User: What chemical problem does this site on a BrnT family toxin from Sphingomonadaceae pose for a nanobody?

The target, possibly one domain of the protein: MEIEFDPAKDEINRGKRHVPLAFGVEVFSDAEMLIVPTIRIEDEEQRYKAIGLIDGRLWTVIYVMREYRYRFISVRKSNGTEQRLYSGIAR

The starting nanobody: QVQLAESGGGLVQPGGSLRLSCSASGGTGSIARMGWYRQAPGKQRELVASILSLYSGRTNYADSVKGRFTISRDNVEKRVYLEMNNLKPEDTAVYYCNALENPTNYWGQGTQVTVSS

The predicted pose of the binder on its target:
């Protein structure tokens, strides 16, 4: 997989979430990672959430696909809804 | 659509070795991760090993197979291998190849591995 991101969004994510966007790659190492296709009304572009376990904590990567590249938009700790989705889905 | 073909399963004695192979076809080169899962009778499917297609080729192993199994990939071809050494009866299962091509996980048909005296 190849990743990309906007440097300005990476700076925001580092400030707000205390991790770089590139950290989101670690989510994809989780064998039980869950991908949820989501669409924001204002956006209309197909967005995805990848939800995965890193060192005992759930993280969510929000991204879009640009051909073969994963364009990371934000990387953050999973919220309650995302944690329930991860825990309640048989794989 | 990604299609996966496994080979290399069989019957071996405890302490023996097997090498599983899986080839992916029909994909576009956007496969993010390939790996092996297994399912024993009456149990849930579990991860055995996975490898990312990233520059580092990050690997992940189940604790029960660390030091005995090795996952590798062919950088030129869409193929993944699982070297299984020092096999134990508890390794008996159907082994499935898996490939992630966003947003879909694709699965092979499975190959039986049986470790028995």
């Amino acid at each position: 997989m190849e990743i990309e991101f906007d440097p300005a969004k990476d700076e925001i994510n580092r400030g707000k979430r205390h991790v770089p966007l590139a950290f989101g790659v670690e989510v994809f190492s989780d064998a039980e990672m869950l991908i949820v296709p989501t669409i924001r009304i204002e956006d209309e572009e197909q967005r995805y959430k990848a939800i995965g376990l890193i060192d005992g904590r759930l993280w969510t990567v929000i991204y879009v696909m640009r051909e073969y590249r994963y364009r990371f938009i934000s990387v953050r700790k999973s919220n309650g809804t995302e944690q329930r989705l991860y825990s309640g889905i048989a794989r | 659509q990604v299609q996966l073909a496994e080979s290399g399963g069989g019957l071996v004695q405890p302490g023996g070795s097997l090498r599983l192979s899986c080839s992916a076809s029909g994909g576009t080169g956007s496969i993010a991760r390939m790996g092996w899962y297994r399912q024993a009778p009456g149990k849930q499917r579990e991860l055995v090993a996975s490898i990312l297609s990233l520059y580092s080729g990050r690997t992940n192993y189940a604790d029960s197979v660390k030091g005995r199994f090795t996952i590798s990939r062919d950088n030129v071809e869409k193929r993944v291998y699982l070297e299984m050494n020092n096999l134990k009866p508890e390794d008996t299962a159907v082994y499935y190849c898996n490939a992630l091509e966003n947003p879909t996980n694709y699965w092979g048909q499975g190959t039986q591995v049986t470790v028995s005296s």

Model: The site mixes greasy and polar chemistry. The target's helical V25 and F28 lie beside E26 and S29, while its strands present I35, Y48, Y63, M65 and Y70. A binder has to cover hydrophobic surface without stranding polar groups. All structures and outcomes here are computed predictions, with no assay behind them. Numbering runs sequentially along each chain and follows no antibody scheme.

User: The binder's L52, in CDR2, rests on target F28. Its N102, in CDR3, hydrogen-bonds to target Y63 and touches M65 and Y70. Could L52N with N102H give a tighter hold?

Model: No, the predicted hold is looser. The model cannot place this variant reliably, and this step alone cannot separate the two mutations.

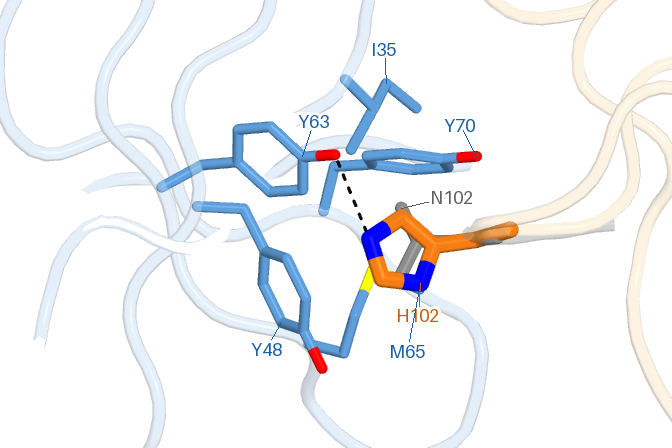
Binder mutation N102H near target Y48, Y63, M65 and Y70, with the old side chain gray, the new one orange and target residues blue. Dashes in these pictures mark polar contacts in a single prediction; some don't hold up in repeat predictions, and the text doesn't count them.

User: Is complex formation favoured by N102H alone, at that same contact with target Y63?

Model: Neither favoured nor disfavoured, by prediction, so the start remains the running best. Histidine keeps the hydrogen bond and adds contact with target Y48, but binder L100 and P103 lose their packing. The gains and losses may cancel.

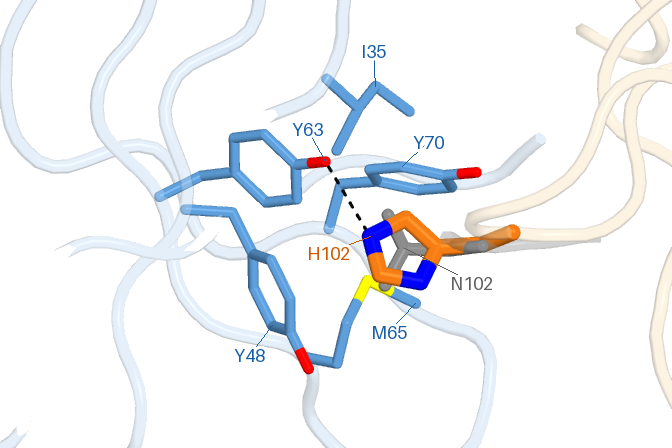
N102H with target I35, Y48, Y63, M65 and Y70.

User: The binder's G29, in CDR1, has no steady contact. Say whether G29S raises binding when joined by L52N, which replaces the leucine on target F28.

Model: It doesn't; predicted binding drops sharply, and no dependable pose emerges. Losing glycine's flexibility might add to the cost of losing a hydrophobic contact.

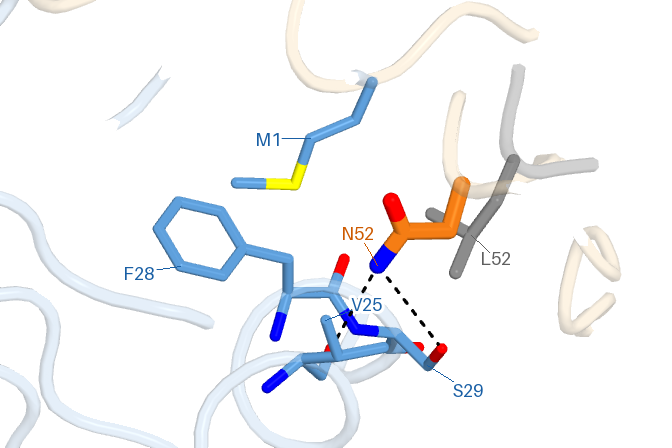
L52N with target M1, V25, F28 and S29.

User: Should I prioritize L52N by itself, at that F28 contact?

Model: No, predicted binding falls, and the placement is uncertain. In this starting design, a small polar amide probably cannot replace leucine's packing against the target's ring.

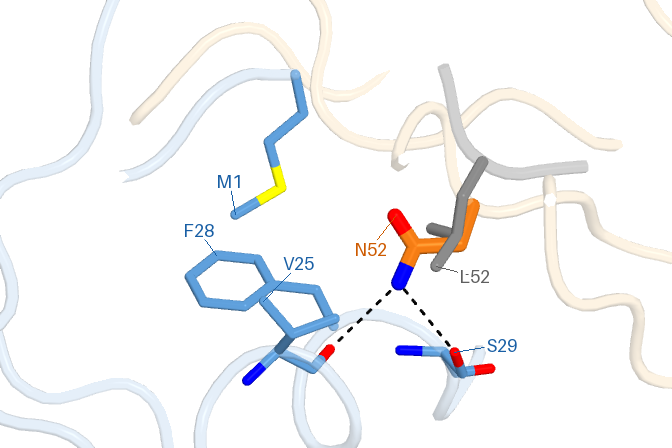
L52N beside target V25, F28 and S29.

User: The binder's S53, in CDR2, grazes target M1, and N102 bonds to target Y63. What is the impact of S53F with N102M?

Model: Predicted binding strength decreases greatly, with no trustworthy pose. Methionine cannot reproduce the amide's hydrogen bond, and a rigid phenyl ring may crowd CDR2, but neither is tested alone.

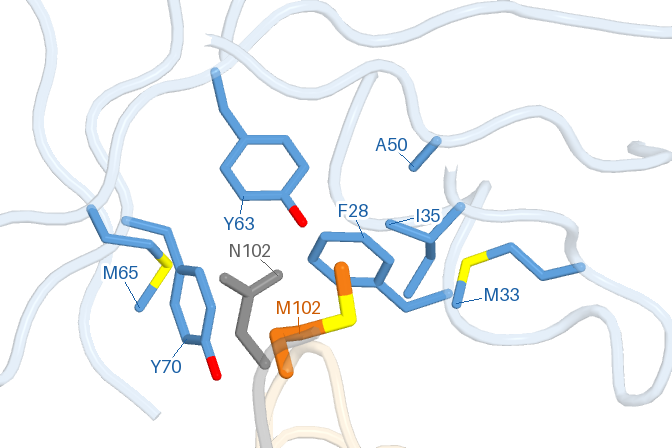
N102M with target I35, Y63, M65 and Y70.

User: In CDR1, S30 touches target Y68, and R33 hydrogen-bonds to the backbone of target F28 and D30. Is the S30I, R33L variant a stronger binder?

Model: No, it is predicted to be weaker, and its position is unresolved. Leucine's side chain cannot donate arginine's hydrogen bonds, a plausible cost, though S30I may contribute.

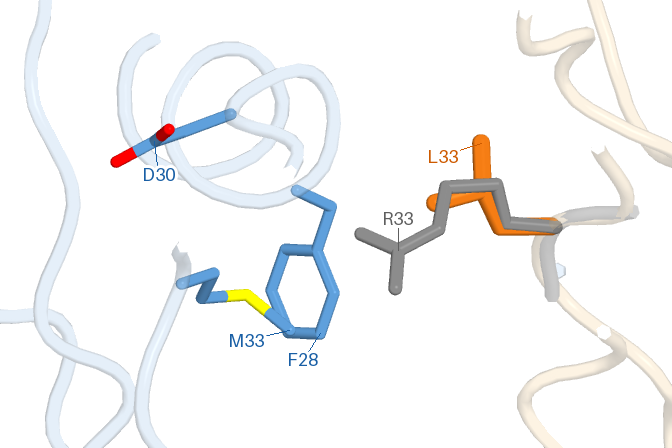
R33L laid onto the earlier design's pose, with target F28, D30 and M33.

User: The binder's L100, in CDR3, lies against target I35. Could L100D tighten the hold?

Model: No, the modelled hold is far looser, without a settled pose. Aspartate would have to shed water beside a hydrophobic side chain that offers its charge nothing in return.

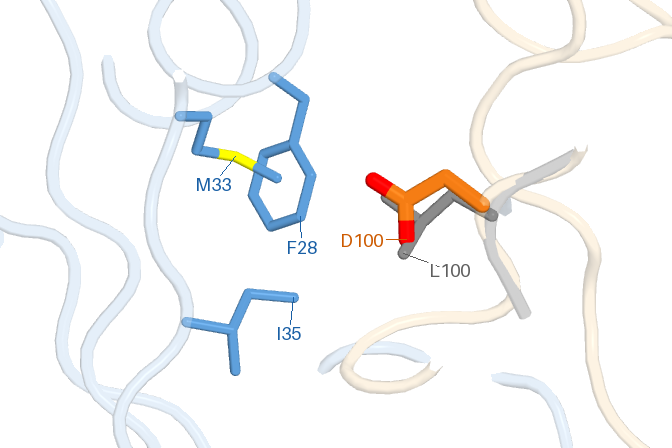
L100D laid onto the earlier design's pose, with target F28, M33 and I35.

User: Does S53M, replacing the serine that grazes target M1, favour complex formation?

Model: It is favoured in the prediction, and this becomes the running best. Methionine makes no steady target contact itself. Elsewhere, binder S30 gains a backbone hydrogen bond to target Y70, A32 trades target M1 for F28, and L54 reaches target Y70, while framework Y37 loses a hydrogen bond. The benefit seems indirect, perhaps a reseating of the loops.

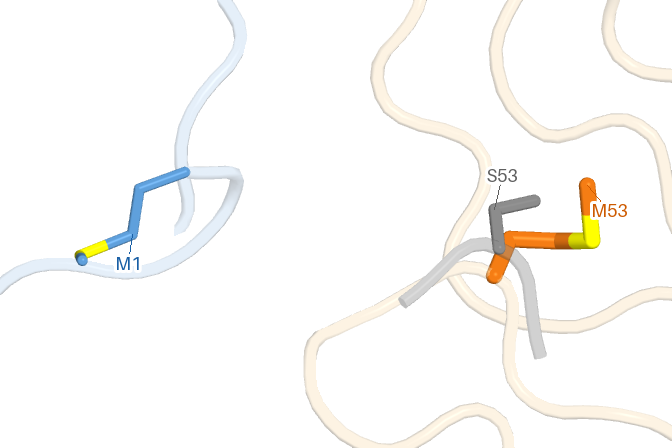
S53M with target M1.

User: With M53 kept, binder L52 touches target V25, F28 and S29, while N102 sits among target Y48, Y63, M65 and Y70. Does L52N with N102Q raise binding?

Model: It doesn't; computed binding is much lower, and the complex is poorly defined. Lost leucine packing or a longer amide misaligned with target Y63 could each be responsible.

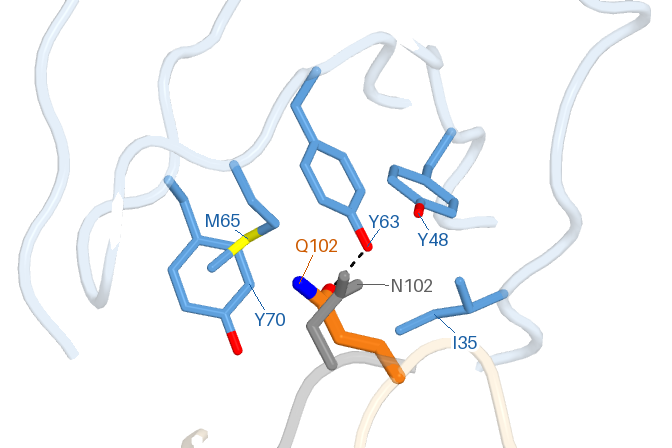
N102Q with target I35, Y48, Y63, M65 and Y70.

User: The binder's G29 now brushes target Y68, and its Y55, in CDR2, rests on target V25. Should I prioritize G29L with Y55W?

Model: Yes, predicted binding rises, and both join M53 in the running best. L29 packs against target Y68, and W55 spreads across target I3, V25, F28, Y70 and F72. Binder L100 also reaches target F28. Covering more hydrophobic surface is the likely benefit, though the credit cannot be divided.

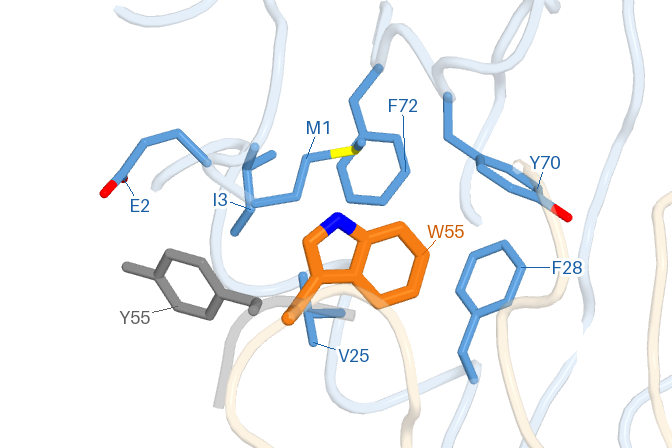
Y55W with target I3, V25, F28, Y70 and F72.

User: Binder L29 lies on target Y68, and R58, in CDR2, forms a salt bridge with target E26. What impact do L29D and R58Q have?

Model: Predicted binding strength is about the same, so neither is carried forward. D29 still touches target Y68, and Q58 hydrogen-bonds to target S29. That bond may offset the lost salt bridge.

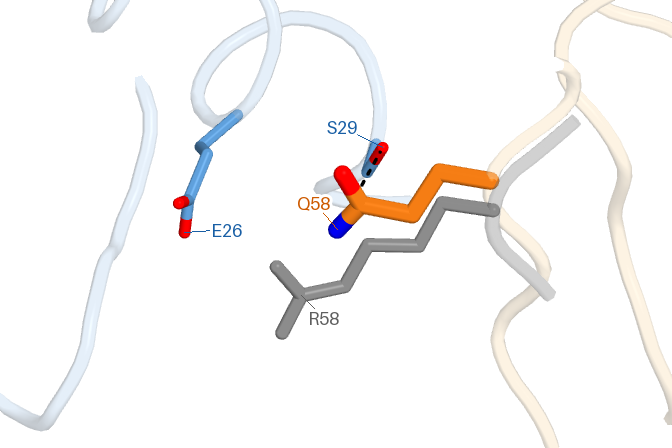
R58Q with target E26 and S29.

User: Binder S30 touches target Y68 and bonds through its backbone to Y70, while R58 pairs with target E26. Is the S30A, R58E variant stronger?

Model: No, it is predicted to be much weaker. A30 preserves both contacts, whereas E58 puts a negative charge close to target E26. Repulsion is the likelier cause, although the mutations come together.

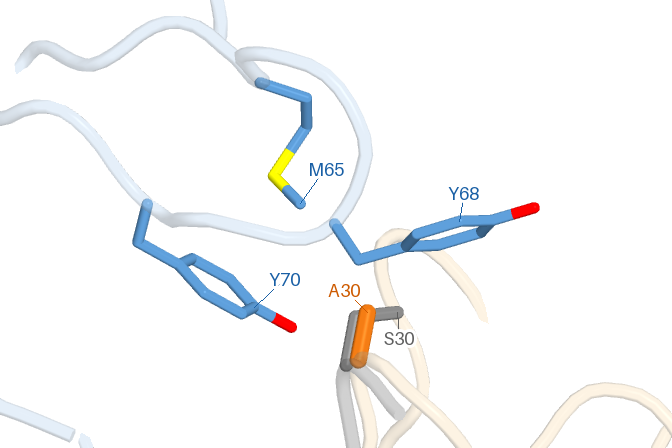
S30A with target M65, Y68 and Y70.

User: Binder W55 covers the patch around target F28, and N102 bonds to target Y63. Could W55Y with N102Q tighten the hold?

Model: No, the predicted hold loosens greatly. Y55 touches only target I3, A22 and V25. Q102 keeps its backbone bond to target Y70 but loses the Y63 hydrogen bond and Y48 contact. Both losses may matter.

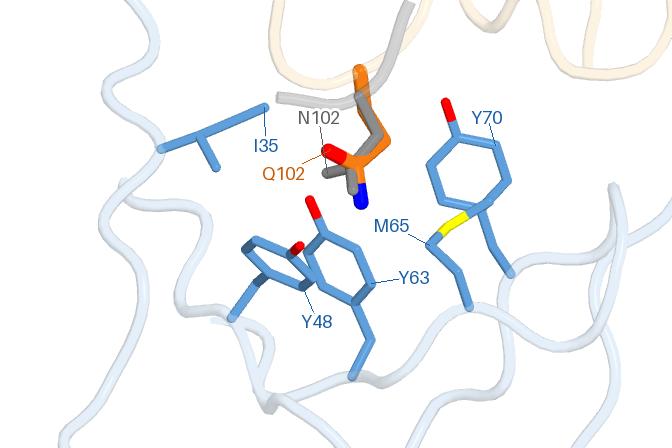
N102Q among target Y48, Y63, M65 and Y70.

User: Binder L52 rests on target F28. Nearby, L54 touches target M1 and Y70 and shares a backbone hydrogen bond with M1. Do L52E and L54V favour the complex?

Model: They strongly disfavour it in the model, which finds no reliable arrangement. Glutamate would bring charge near target F28 and the acidic E26, and valine has less reach than leucine. Either could hurt.

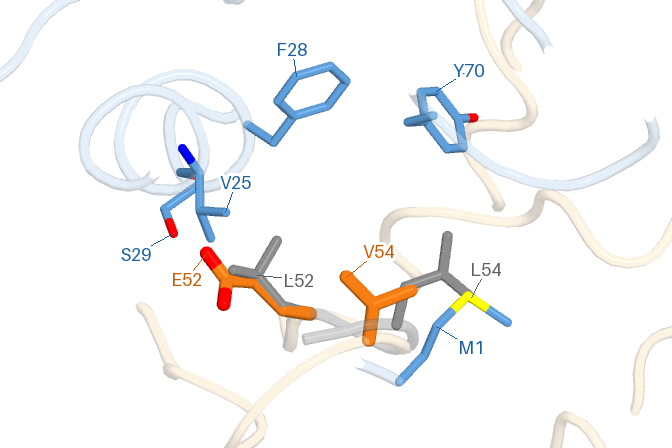
L54V and L52E laid onto the earlier design's pose, with target M1, V25, F28 and Y70.

User: Binder S30 sits by target Y68 and Y70, and N102 among the strand tyrosines. Say whether S30N with N102R raises binding.

Model: It doesn't; predicted binding falls steeply, leaving the pose in doubt. Arginine may be too long for the space among the tyrosines, but S30N could share the blame.

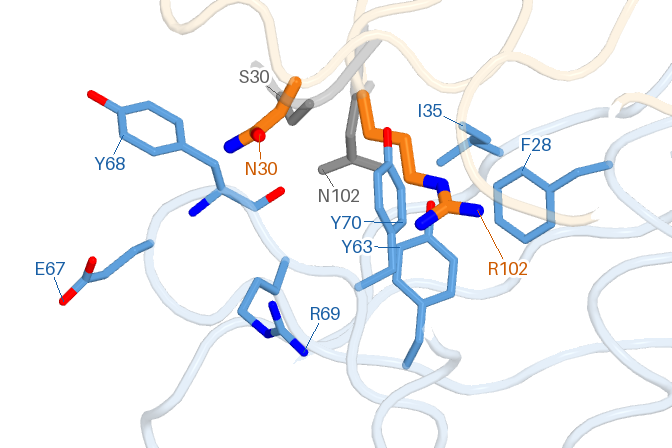
N102R and S30N laid onto the earlier design's pose, with target Y63, Y68 and Y70.

User: Should I prioritize L52K, replacing the leucine against target F28?

Model: No, predicted binding falls a long way, with no convincing placement. Although target E26 is nearby, partly burying a long, charged side chain probably costs more than any attraction returns.

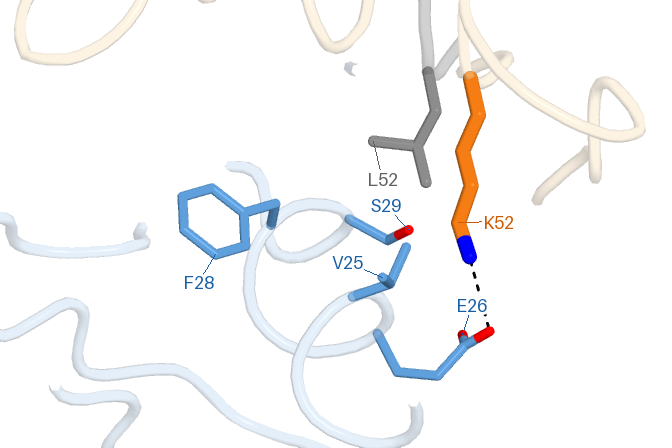
L52K with target V25, E26, F28 and S29.

User: Binder R33 bonds to the backbone of target F28 and D30, and R58 pairs with target E26. What is the impact of R33D with R58N?

Model: Predicted binding strength decreases greatly, and no pose is secure. Since an amide is tolerated at 58 in the R58Q pair, suspicion leans toward D33, which would offer a negative charge to backbone carbonyls. That remains an inference.

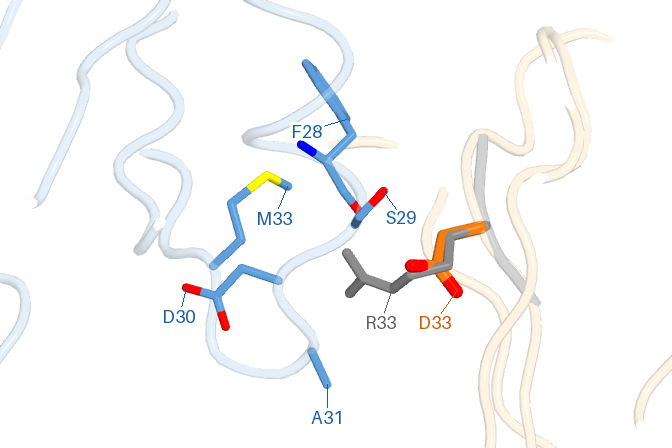
R33D laid onto the earlier design's pose, with target F28, S29 and D30.

User: In the running best, L52 still touches target F28 and N102 still bonds to target Y63. Is the L52N, N102H variant stronger here?

Model: Yes, it is predicted to be stronger, and both mutations are kept. N52 hydrogen-bonds to target S29 and the backbone of V25, while H102 preserves asparagine's contacts. Binder S30 gains a hydrogen bond to the backbone of target Y68, though W55 leaves target F28 and Y70.

The same pair lowers predicted binding in the starting design. Perhaps L29, M53 and W55 seat the loops so that N52 finds its partners, but neither mutation is isolated in this setting.

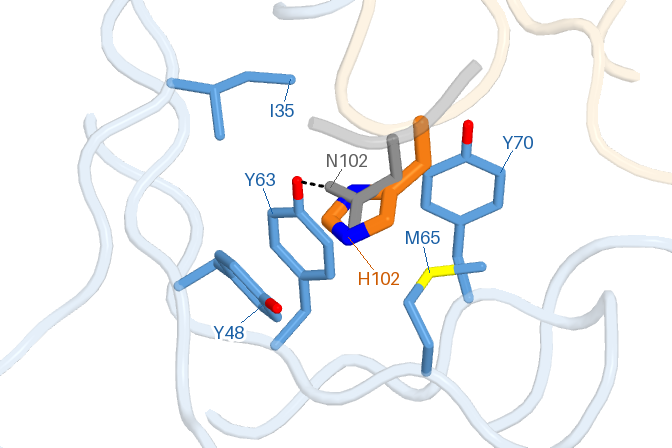
N102H beside target I35, Y48, Y63, M65 and Y70.

User: Which design is the best overall?

Model: The one carrying G29L, L52N, S53M, Y55W and N102H. Its interface is confidently modelled, and it is predicted to bind far better than the start.

Its sequence: QVQLAESGGGLVQPGGSLRLSCSASGGTLSIARMGWYRQAPGKQRELVASINMLWSGRTNYADSVKGRFTISRDNVEKRVYLEMNNLKPEDTAVYYCNALEHPTNYWGQGTQVTVSS

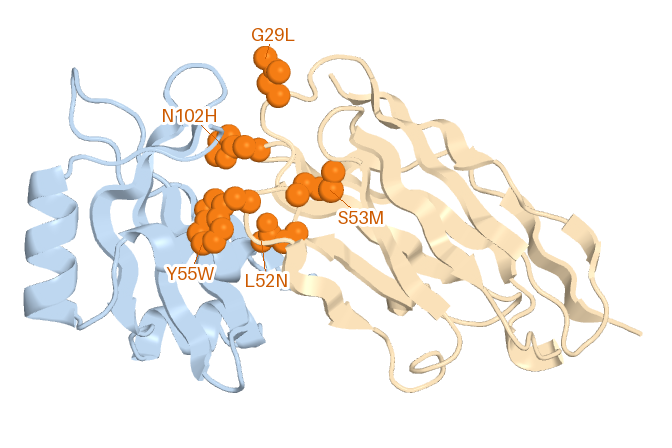
The whole final complex, with the target pale blue, the binder pale orange and side chains that differ from the start as orange spheres.

User: What does this target want from a binder?

Model: The predictions favour hydrophobic cover with well-placed hydrogen bonds. On the binder, that means L100 against target I35, and L54 and W55 over the patch around target I3 and V25. M53 appears to help indirectly. Position 102 suits asparagine or histidine, both of which bond to target Y63 amid the tyrosines.

They also favour keeping binder R33 for the backbone of target F28 and D30, with a small residue at 30 beside target Y68 and Y70. Position 29 seems permissive, and 58 appears to take arginine or glutamine.

The predictions argue against aspartate at 100, charge at 52 and an acid facing target E26. Glutamine, methionine and arginine at 102 fare badly too, though only tried in pairs. At 52, leucine is favoured in the starting design, and asparagine only alongside the other retained mutations, so a mutation rejected in one design can be worth revisiting once its neighbours change.